Researcher: The target is an archaeal Holliday junction resolvase, or possibly one domain of it: MVKAIENYFLRNYDVSRMTMAEATDLRFKRPDLLFIQARRDCLHVIEVESTISRAFSDHHGFKQLSKYKGNYKWLALPYDEYLKAPERVDRECNRRGIGLILVSGIKHLRVWEEIQPTYRRGDFLRYYPEAEQEWYE

The starting design is a 71-residue minibinder: MSPDERRQLRLFAERFGLSEEAARLAARRFVAIFRADEEGRGSPRDRRFIEQFKPDEEERRLVYEAAEALA

Co-folded model of the target and the binder:
Amino acid sequence: MVKAIENYFLRNYDVSRMTMAEATDLRFKRPDLLFIQARRDCLHVIEVESTISRAFSDHHGFKQLSKYKGNYKWLALPYDEYLKAPERVDRECNRRGIGLILVSGIKHLRVWEEIQPTYRRGDFLRYYPEAEQEWYE
Amino acid sequence: MSPDERRQLRLFAERFGLSEEAARLAARRFVAIFRADEEGRGSPRDRRFIEQFKPDEEERRLVYEAAEALA
Repeated sequence: MVKAIENYFLRNYDVSRMTMAEATDLRFKRPDLLFIQARRDCLHVIEVESTISRAFSDHHGFKQLSKYKGNYKWLALPYDEYLKAPERVDRECNRRGIGLILVSGIKHLRVWEEIQPTYRRGDFLRYYPEAEQEWYE
Repeated sequence: MSPDERRQLRLFAERFGLSEEAARLAARRFVAIFRADEEGRGSPRDRRFIEQFKPDEEERRLVYEAAEALA
């Protein structure tokens, strides 16, 4: 699922930098996906959850996204999971200004942007040193 | 529900990678979105869904057949 979402953004956005959250250092939780468009103030932060229970849990999903810094924030869910409580997910996305990415399929994953995130003005790249280093080269 | 109607729902579920329960909900939602768009009353969210999801004619047919099977 994470790879399909990465491929979706690489195909559909003018992405200048993409960073995966693959580090094994667990002292500080990292977003699952982080990418920057052509401008430093277009930082996208994506949290990927496999279940609606995790999306609403205290240490994952929406609550984890609220702690991250970024110009755009997204939650990604399987469509099967979204359909268990679509109104609840919609309300939480709208209330927090978090966008929604949905994923369906097994072999050929289909990915789409269900809800658009709100833009948060600010210089947030500085909170992600590895990504900022790549941005400067 | 007839055997043909059950088959149409299964074909829809398989095409979109959904459980049977999710497929029932999705079919009703997709038909509502498609009808509203065809009638010129689709919301911006509905239009964005169609533009990004890009259902082909076979997928549209499967949606309408599944929704009819559930009626």

How does it sit?

Modeller: All structures and binding outcomes here are computed predictions, not measurements. The binder's second helix and the loop before it lie against target Tyr79, Asp80 and Leu83, in a helical region. Its third helix follows the target strand from Arg110 to Ile115, and its fourth pairs Glu59 with Arg110. This design is our first baseline.

Researcher: What happens with Arg45 to Leu and Phe49 to Leu, in the third helix?

Modeller: Predicted binding is much weaker. Binder Arg45 forms salt bridges with target Asp90 and Glu114 and hydrogen-bonds to Tyr82, while Phe49 rests on target Trp112. Leucine offers neither the charge nor the aromatic face. The mutant has no reliable placement, and the two effects can't be separated.

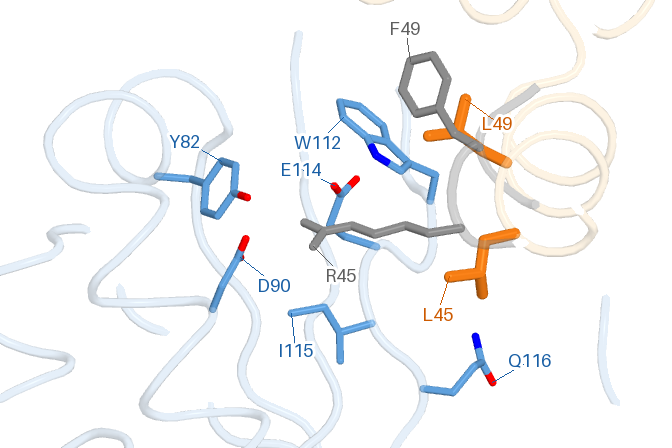
Arg45 to Leu and Phe49 to Leu near target Asp90, Trp112 and Glu114, with old side chains gray, new ones orange and target residues blue. These views use one predicted model apiece and draw its polar contacts as dashes; the text counts only contacts that most of the models share.

Researcher: And Phe16 to Tyr in the first helix, with Ala26 to Ile in the second?

Modeller: The modelled interface deteriorates. Both original residues only graze the target. Tyr16 gains backbone hydrogen bonds to target Ser104 and Gly105, and Ile26 meets target Tyr79, but binder Ala22 and Phe30 lose their packing on Asp80 and Tyr79. The added bulk may displace existing contacts.

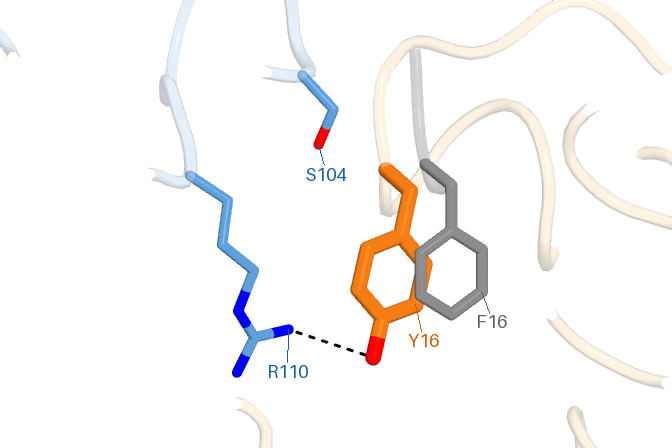
Phe16 to Tyr beside target Ser104 and Arg110.

Researcher: What about Arg29 to Asp, in the second helix?

Modeller: It is predicted to destabilize the complex severely, leaving no dependable pose. The arginine hydrogen-bonds to target Tyr79 and pairs with Glu114. Aspartate is shorter and probably repels that glutamate.

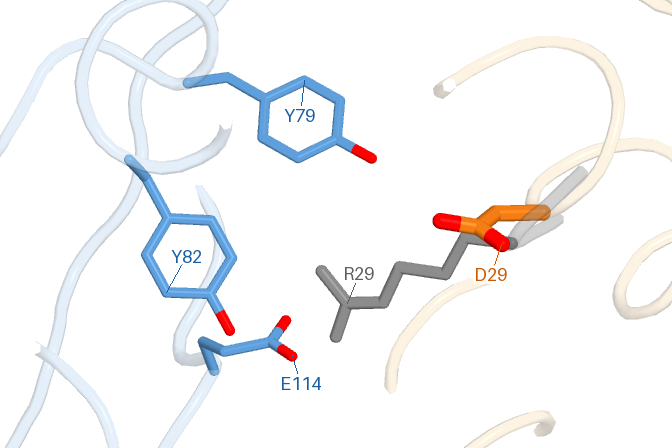
Arg29 to Asp with target Tyr79, Tyr82 and Glu114.

Researcher: Leu62 to Ile, in the fourth helix?

Modeller: Predicted binding is stronger, and this mutant becomes the baseline. Neither residue touches the target consistently, so the contacts don't explain the gain.

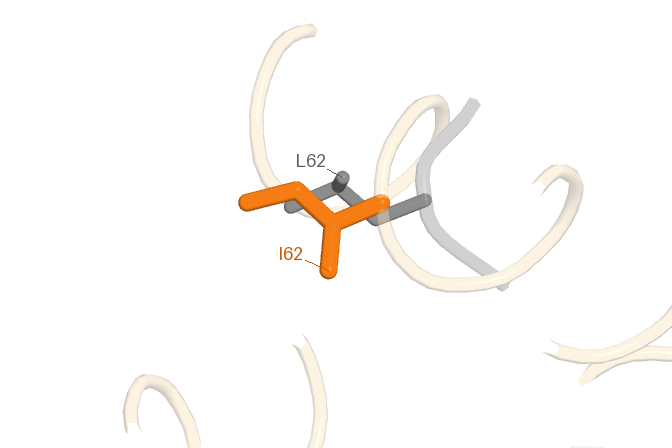
Leu62 to Ile, with no target residue near enough to draw.

Researcher: How does Leu18 to Lys fare, in the loop before the second helix?

Modeller: This mutant is predicted to bind far more weakly. Leucine lies against target Tyr79, whereas lysine keeps no lasting contact and the binder adopts a different pose. A charged tip likely suits this hydrophobic contact poorly.

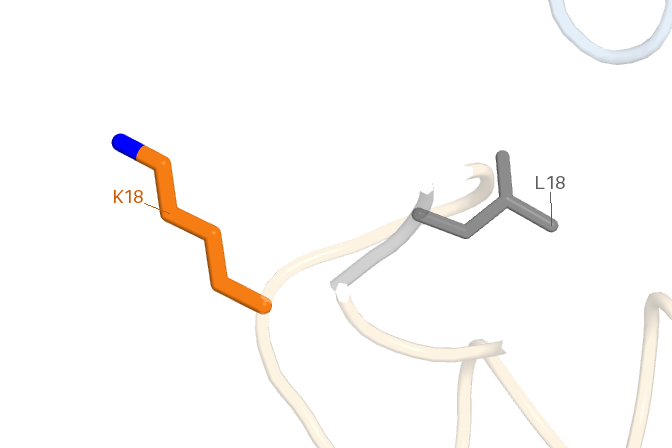
Leu18 to Lys, with the old binder overlaid on the new pose and no target residue near enough to draw.

Researcher: Gln52 to His, in the third helix?

Modeller: The modelled interface deteriorates sharply. Histidine keeps the glutamine's hydrogen bond to target Tyr8 and its packing on Trp112 and Glu113, but loses the bond to the Glu113 backbone. Glutamine's flexible amide may reach both partners where a ring cannot.

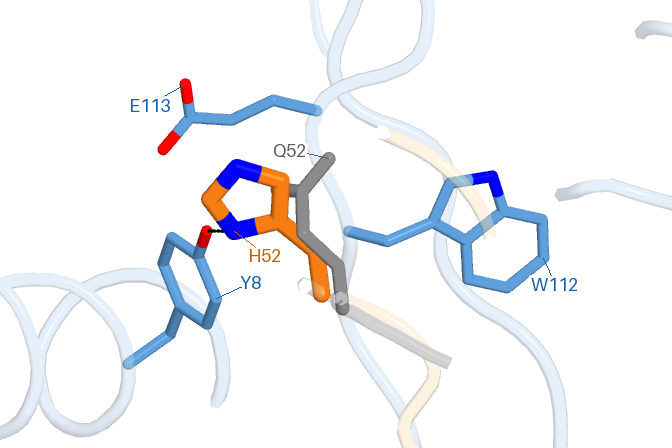
Gln52 to His with target Tyr8, Trp112 and Glu113.

Researcher: And Gln52 to Arg?

Modeller: Predicted binding is much weaker. Arginine gains a salt bridge with target Glu113 but gives up the hydrogen bonds to Tyr8 and the Glu113 backbone, along with the Trp112 packing. Matching the charge apparently can't replace the amide's fit.

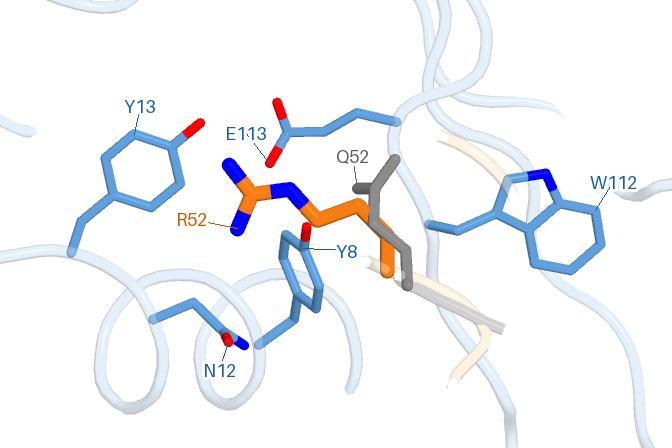
Gln52 to Arg with target Tyr8, Trp112 and Glu113.

Researcher: Suppose Gln52 to Arg comes with Ser19 to Asp, in the loop.

Modeller: The pair is predicted to destabilize the complex greatly. Binder Ser19 hydrogen-bonds to target Asp80 through backbone and side chain, so aspartate would bring like charges together. No trustworthy pose emerges, but Arg52 is harmful alone, leaving the aspartate's share unclear.

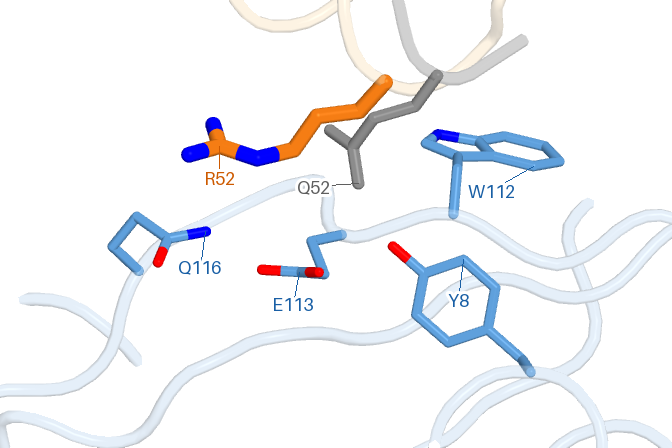
Gln52 to Arg near target Tyr8, Trp112, Glu113 and Gln116.

Researcher: What do Arg45 to Asn and Glu59 to Arg do together?

Modeller: They make predicted binding far weaker, and the placement becomes uncertain. Asparagine removes the positive charge facing target Asp90 and Glu114, while Arg59 would face target Arg110 with a like charge in place of a salt bridge. Either could contribute.

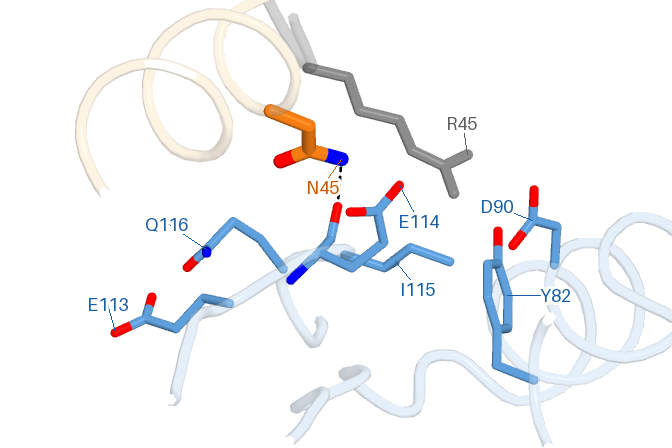
Arg45 to Asn with target Tyr82, Asp90 and Glu114.

Researcher: Ala22 to Asn, in the second helix?

Modeller: The modelled interface improves, and the baseline takes on this edit. Alanine simply touches target Asp80. Asparagine hydrogen-bonds to both its side chain and its backbone, and also rests against Leu83. A small amide seems well matched to these nearby polar groups.

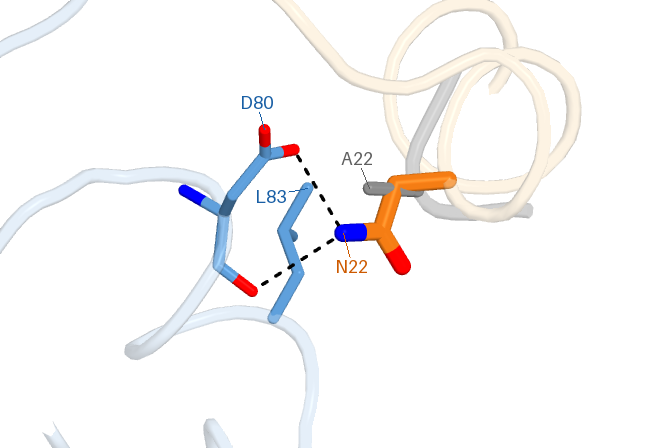
Ala22 to Asn beside target Asp80 and Leu83.

Researcher: How about Gln52 to Lys with Phe53 to Glu?

Modeller: The mutant is predicted to bind much more weakly and finds no convincing pose. Lysine lacks the amide that links target Tyr8 and Glu113. Glutamate removes the ring lying on target Arg110 and Trp112. Both losses plausibly matter.

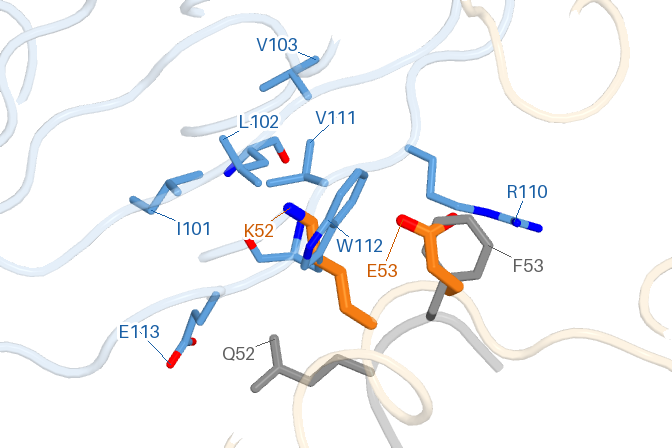
Gln52 to Lys and Phe53 to Glu, overlaid on the earlier design's pose, near target Arg110, Trp112 and Glu113.

Researcher: What does Arg45 to Asn do alone?

Modeller: It is predicted to destabilize the complex markedly. The arginine's contacts with target Tyr82, Asp90, Glu114 and Ile115 disappear, and the pose shifts, taking binder Leu25 off target Leu83. This isolates position 45, which seems to need length and positive charge.

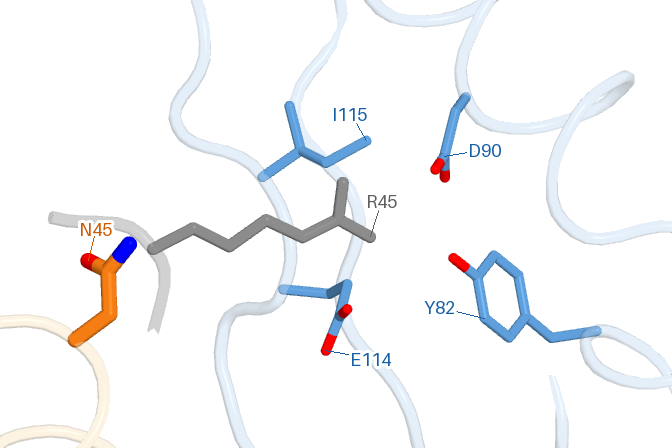
Arg45 to Asn near target Tyr82, Asp90, Glu114 and Ile115.

Researcher: Phe16 to Leu with Arg29 to Gln?

Modeller: Predicted binding is far weaker. Position 16 trades a backbone hydrogen bond to target Ser104 for one to Gly105. Binder Arg29 bonds to target Tyr82 in the current baseline, while the shorter glutamine only brushes Tyr79 and Leu83. Binder Leu25 also loses Leu83. This mutant alone can't apportion the damage.

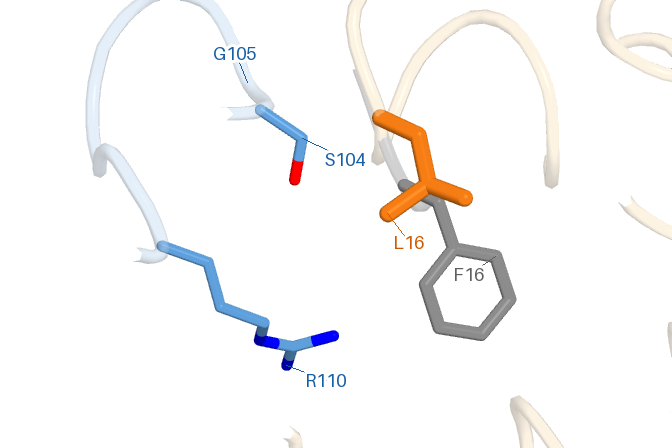
Phe16 to Leu with target Ser104, Gly105 and Arg110.

Researcher: Arg48 to Tyr, in the third helix?

Modeller: The modelled interface deteriorates substantially. Tyrosine keeps the arginine's contact with target Gln116, adds packing on Glu113 and Glu114, and hydrogen-bonds to Glu113. However, binder Gln52 loses its bond to the Glu113 backbone, as it does with histidine there. That loss, or removing a positive charge near glutamates, may outweigh the gains.

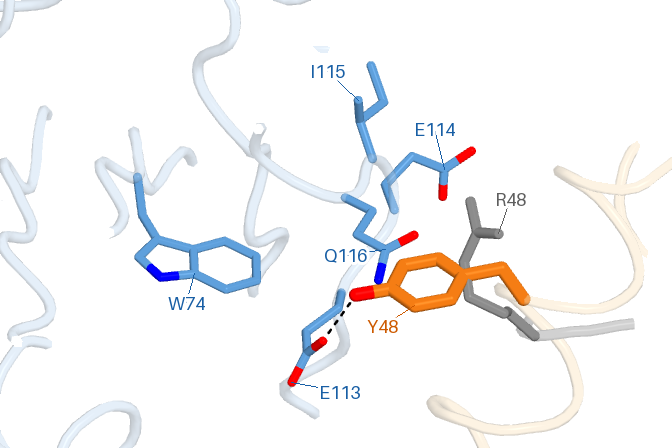
Arg48 to Tyr with target Glu113, Glu114 and Gln116.

Researcher: And Leu18 to Gln?

Modeller: This one is predicted to bind much more weakly. Glutamine still touches target Tyr79 and gains a hydrogen bond to Ser104, but loses the leucine's packing on Asp80. A polar bond seems a poor trade for hydrophobic fit here.

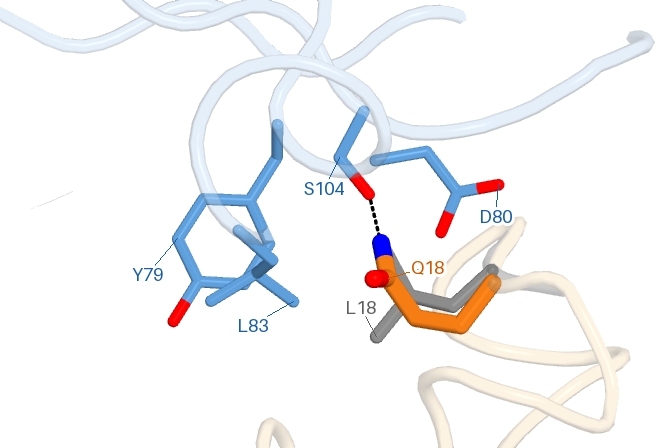
Leu18 to Gln among target Tyr79, Asp80, Leu83 and Ser104.

Researcher: What about Phe16 to Leu with Phe30 to Gln, in the second helix?

Modeller: They are predicted to stabilize the complex, and both enter the baseline. Leu16 again bonds to the target Gly105 backbone, and Gln30 replaces ring packing on target Tyr79 with a hydrogen bond. Binder Leu18, Ala26 and Arg29 gain packing on Leu83, Tyr79 and Pro86 respectively, though Ser19 loses its side-chain bond to Asp80. Neither edit earns sole credit, but since Leu16 is tolerated here, Gln29 is the likelier cause of the earlier pair's decline.

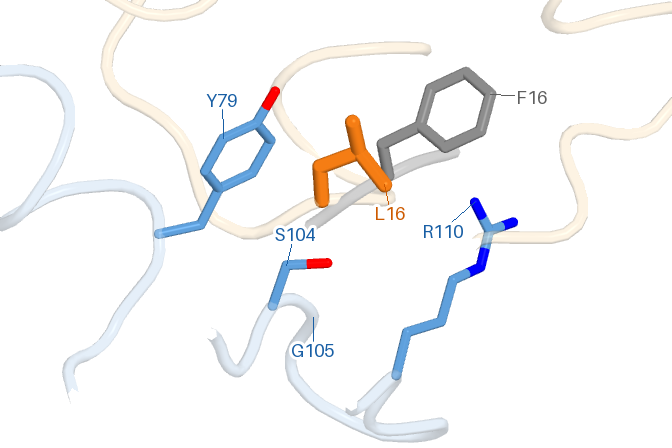
Phe16 to Leu near target Tyr79, Ser104, Gly105 and Arg110.

Researcher: Leu18 to Met?

Modeller: Predicted binding is much weaker, with no reliable pose. Leucine now nestles against target Tyr79, Asp80 and Leu83. Methionine is hydrophobic too, so leucine's branched shape may matter as well.

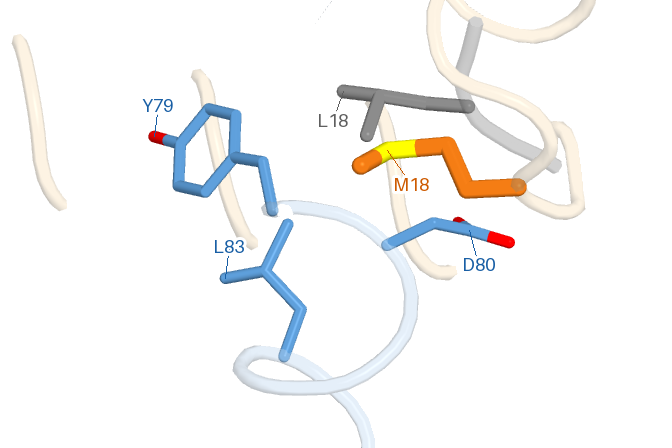
Leu18 to Met, overlaid on the earlier design's pose, with target Tyr79, Asp80 and Leu83.

Researcher: Arg15 to Met in the first helix, with Leu25 to Lys in the second?

Modeller: The modelled interface deteriorates badly, and the binder can't be placed with confidence. Methionine would relieve a like-charge approach to target Arg110, but lysine puts a charge where leucine meets target Leu83. I suspect the lysine, though neither edit is isolated.

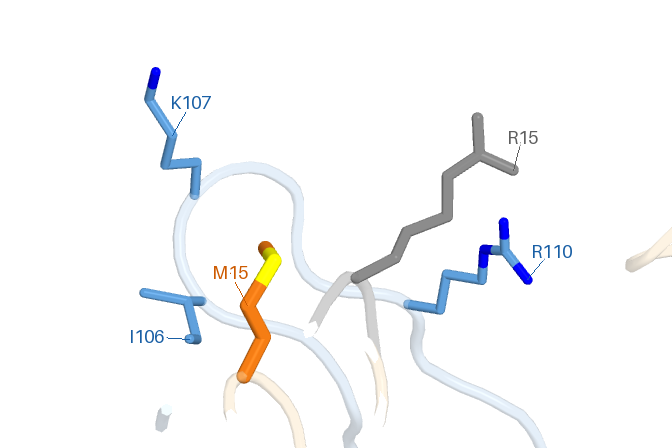
Arg15 to Met, overlaid on the earlier design's pose, near target Ile106, Lys107 and Arg110.

Researcher: Leu18 to Phe with Arg45 to Met?

Modeller: Together they are predicted to destabilize the complex severely, giving no credible pose. Phenylalanine may crowd the leucine's place beside target Tyr79 and Leu83, and methionine can't form salt bridges with target Asp90 and Glu114. Both positions are sensitive to other single edits.

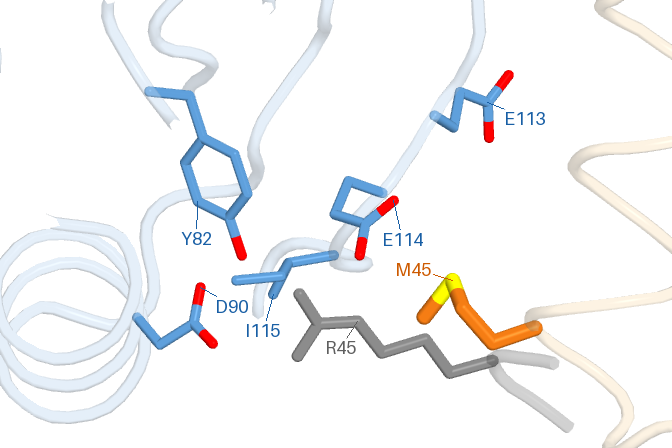
Arg45 to Met with target Tyr82, Asp90 and Glu114.

Researcher: Which design comes out best overall?

Modeller: The one carrying Leu62 to Ile, Ala22 to Asn, Phe16 to Leu and Phe30 to Gln. Its interface is confidently modelled, and it is predicted to bind far more tightly than the start: MSPDERRQLRLFAERLGLSEENARLAARRQVAIFRADEEGRGSPRDRRFIEQFKPDEEERRIVYEAAEALA

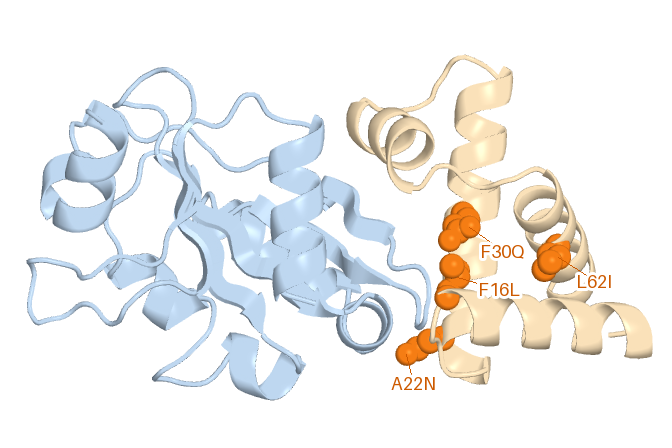
The whole final complex, with the target pale blue, the binder pale orange and side chains that differ from the start as orange spheres.

Researcher: So what does this target want from a binder?

Modeller: Along the target's strand, the predictions favor binder Arg45 between Asp90 and Glu114, Arg48 beside Glu113 and Glu114, and the Gln52 amide linking Tyr8 to the Glu113 backbone. Binder Phe49 and Phe53 cover Trp112 and Glu59 pairs with Arg110, although these three are only altered alongside other edits.

On the helical patch, they favor leucine at binder position 18, against Tyr79 and Leu83, with an amide at 22 for Asp80 and a long arginine at 29 reaching Tyr82. Leu25 adds hydrophobic contact, and Leu16 and Gln30 are favored as a pair.

The predictions argue against removing the arginines at 29, 45 and 48, putting charge into hydrophobic contacts, or replacing Leu18 or Gln52, even with similar residues. New contacts tend not to pay when they cost the bond to the Glu113 backbone or the close fit of Leu18.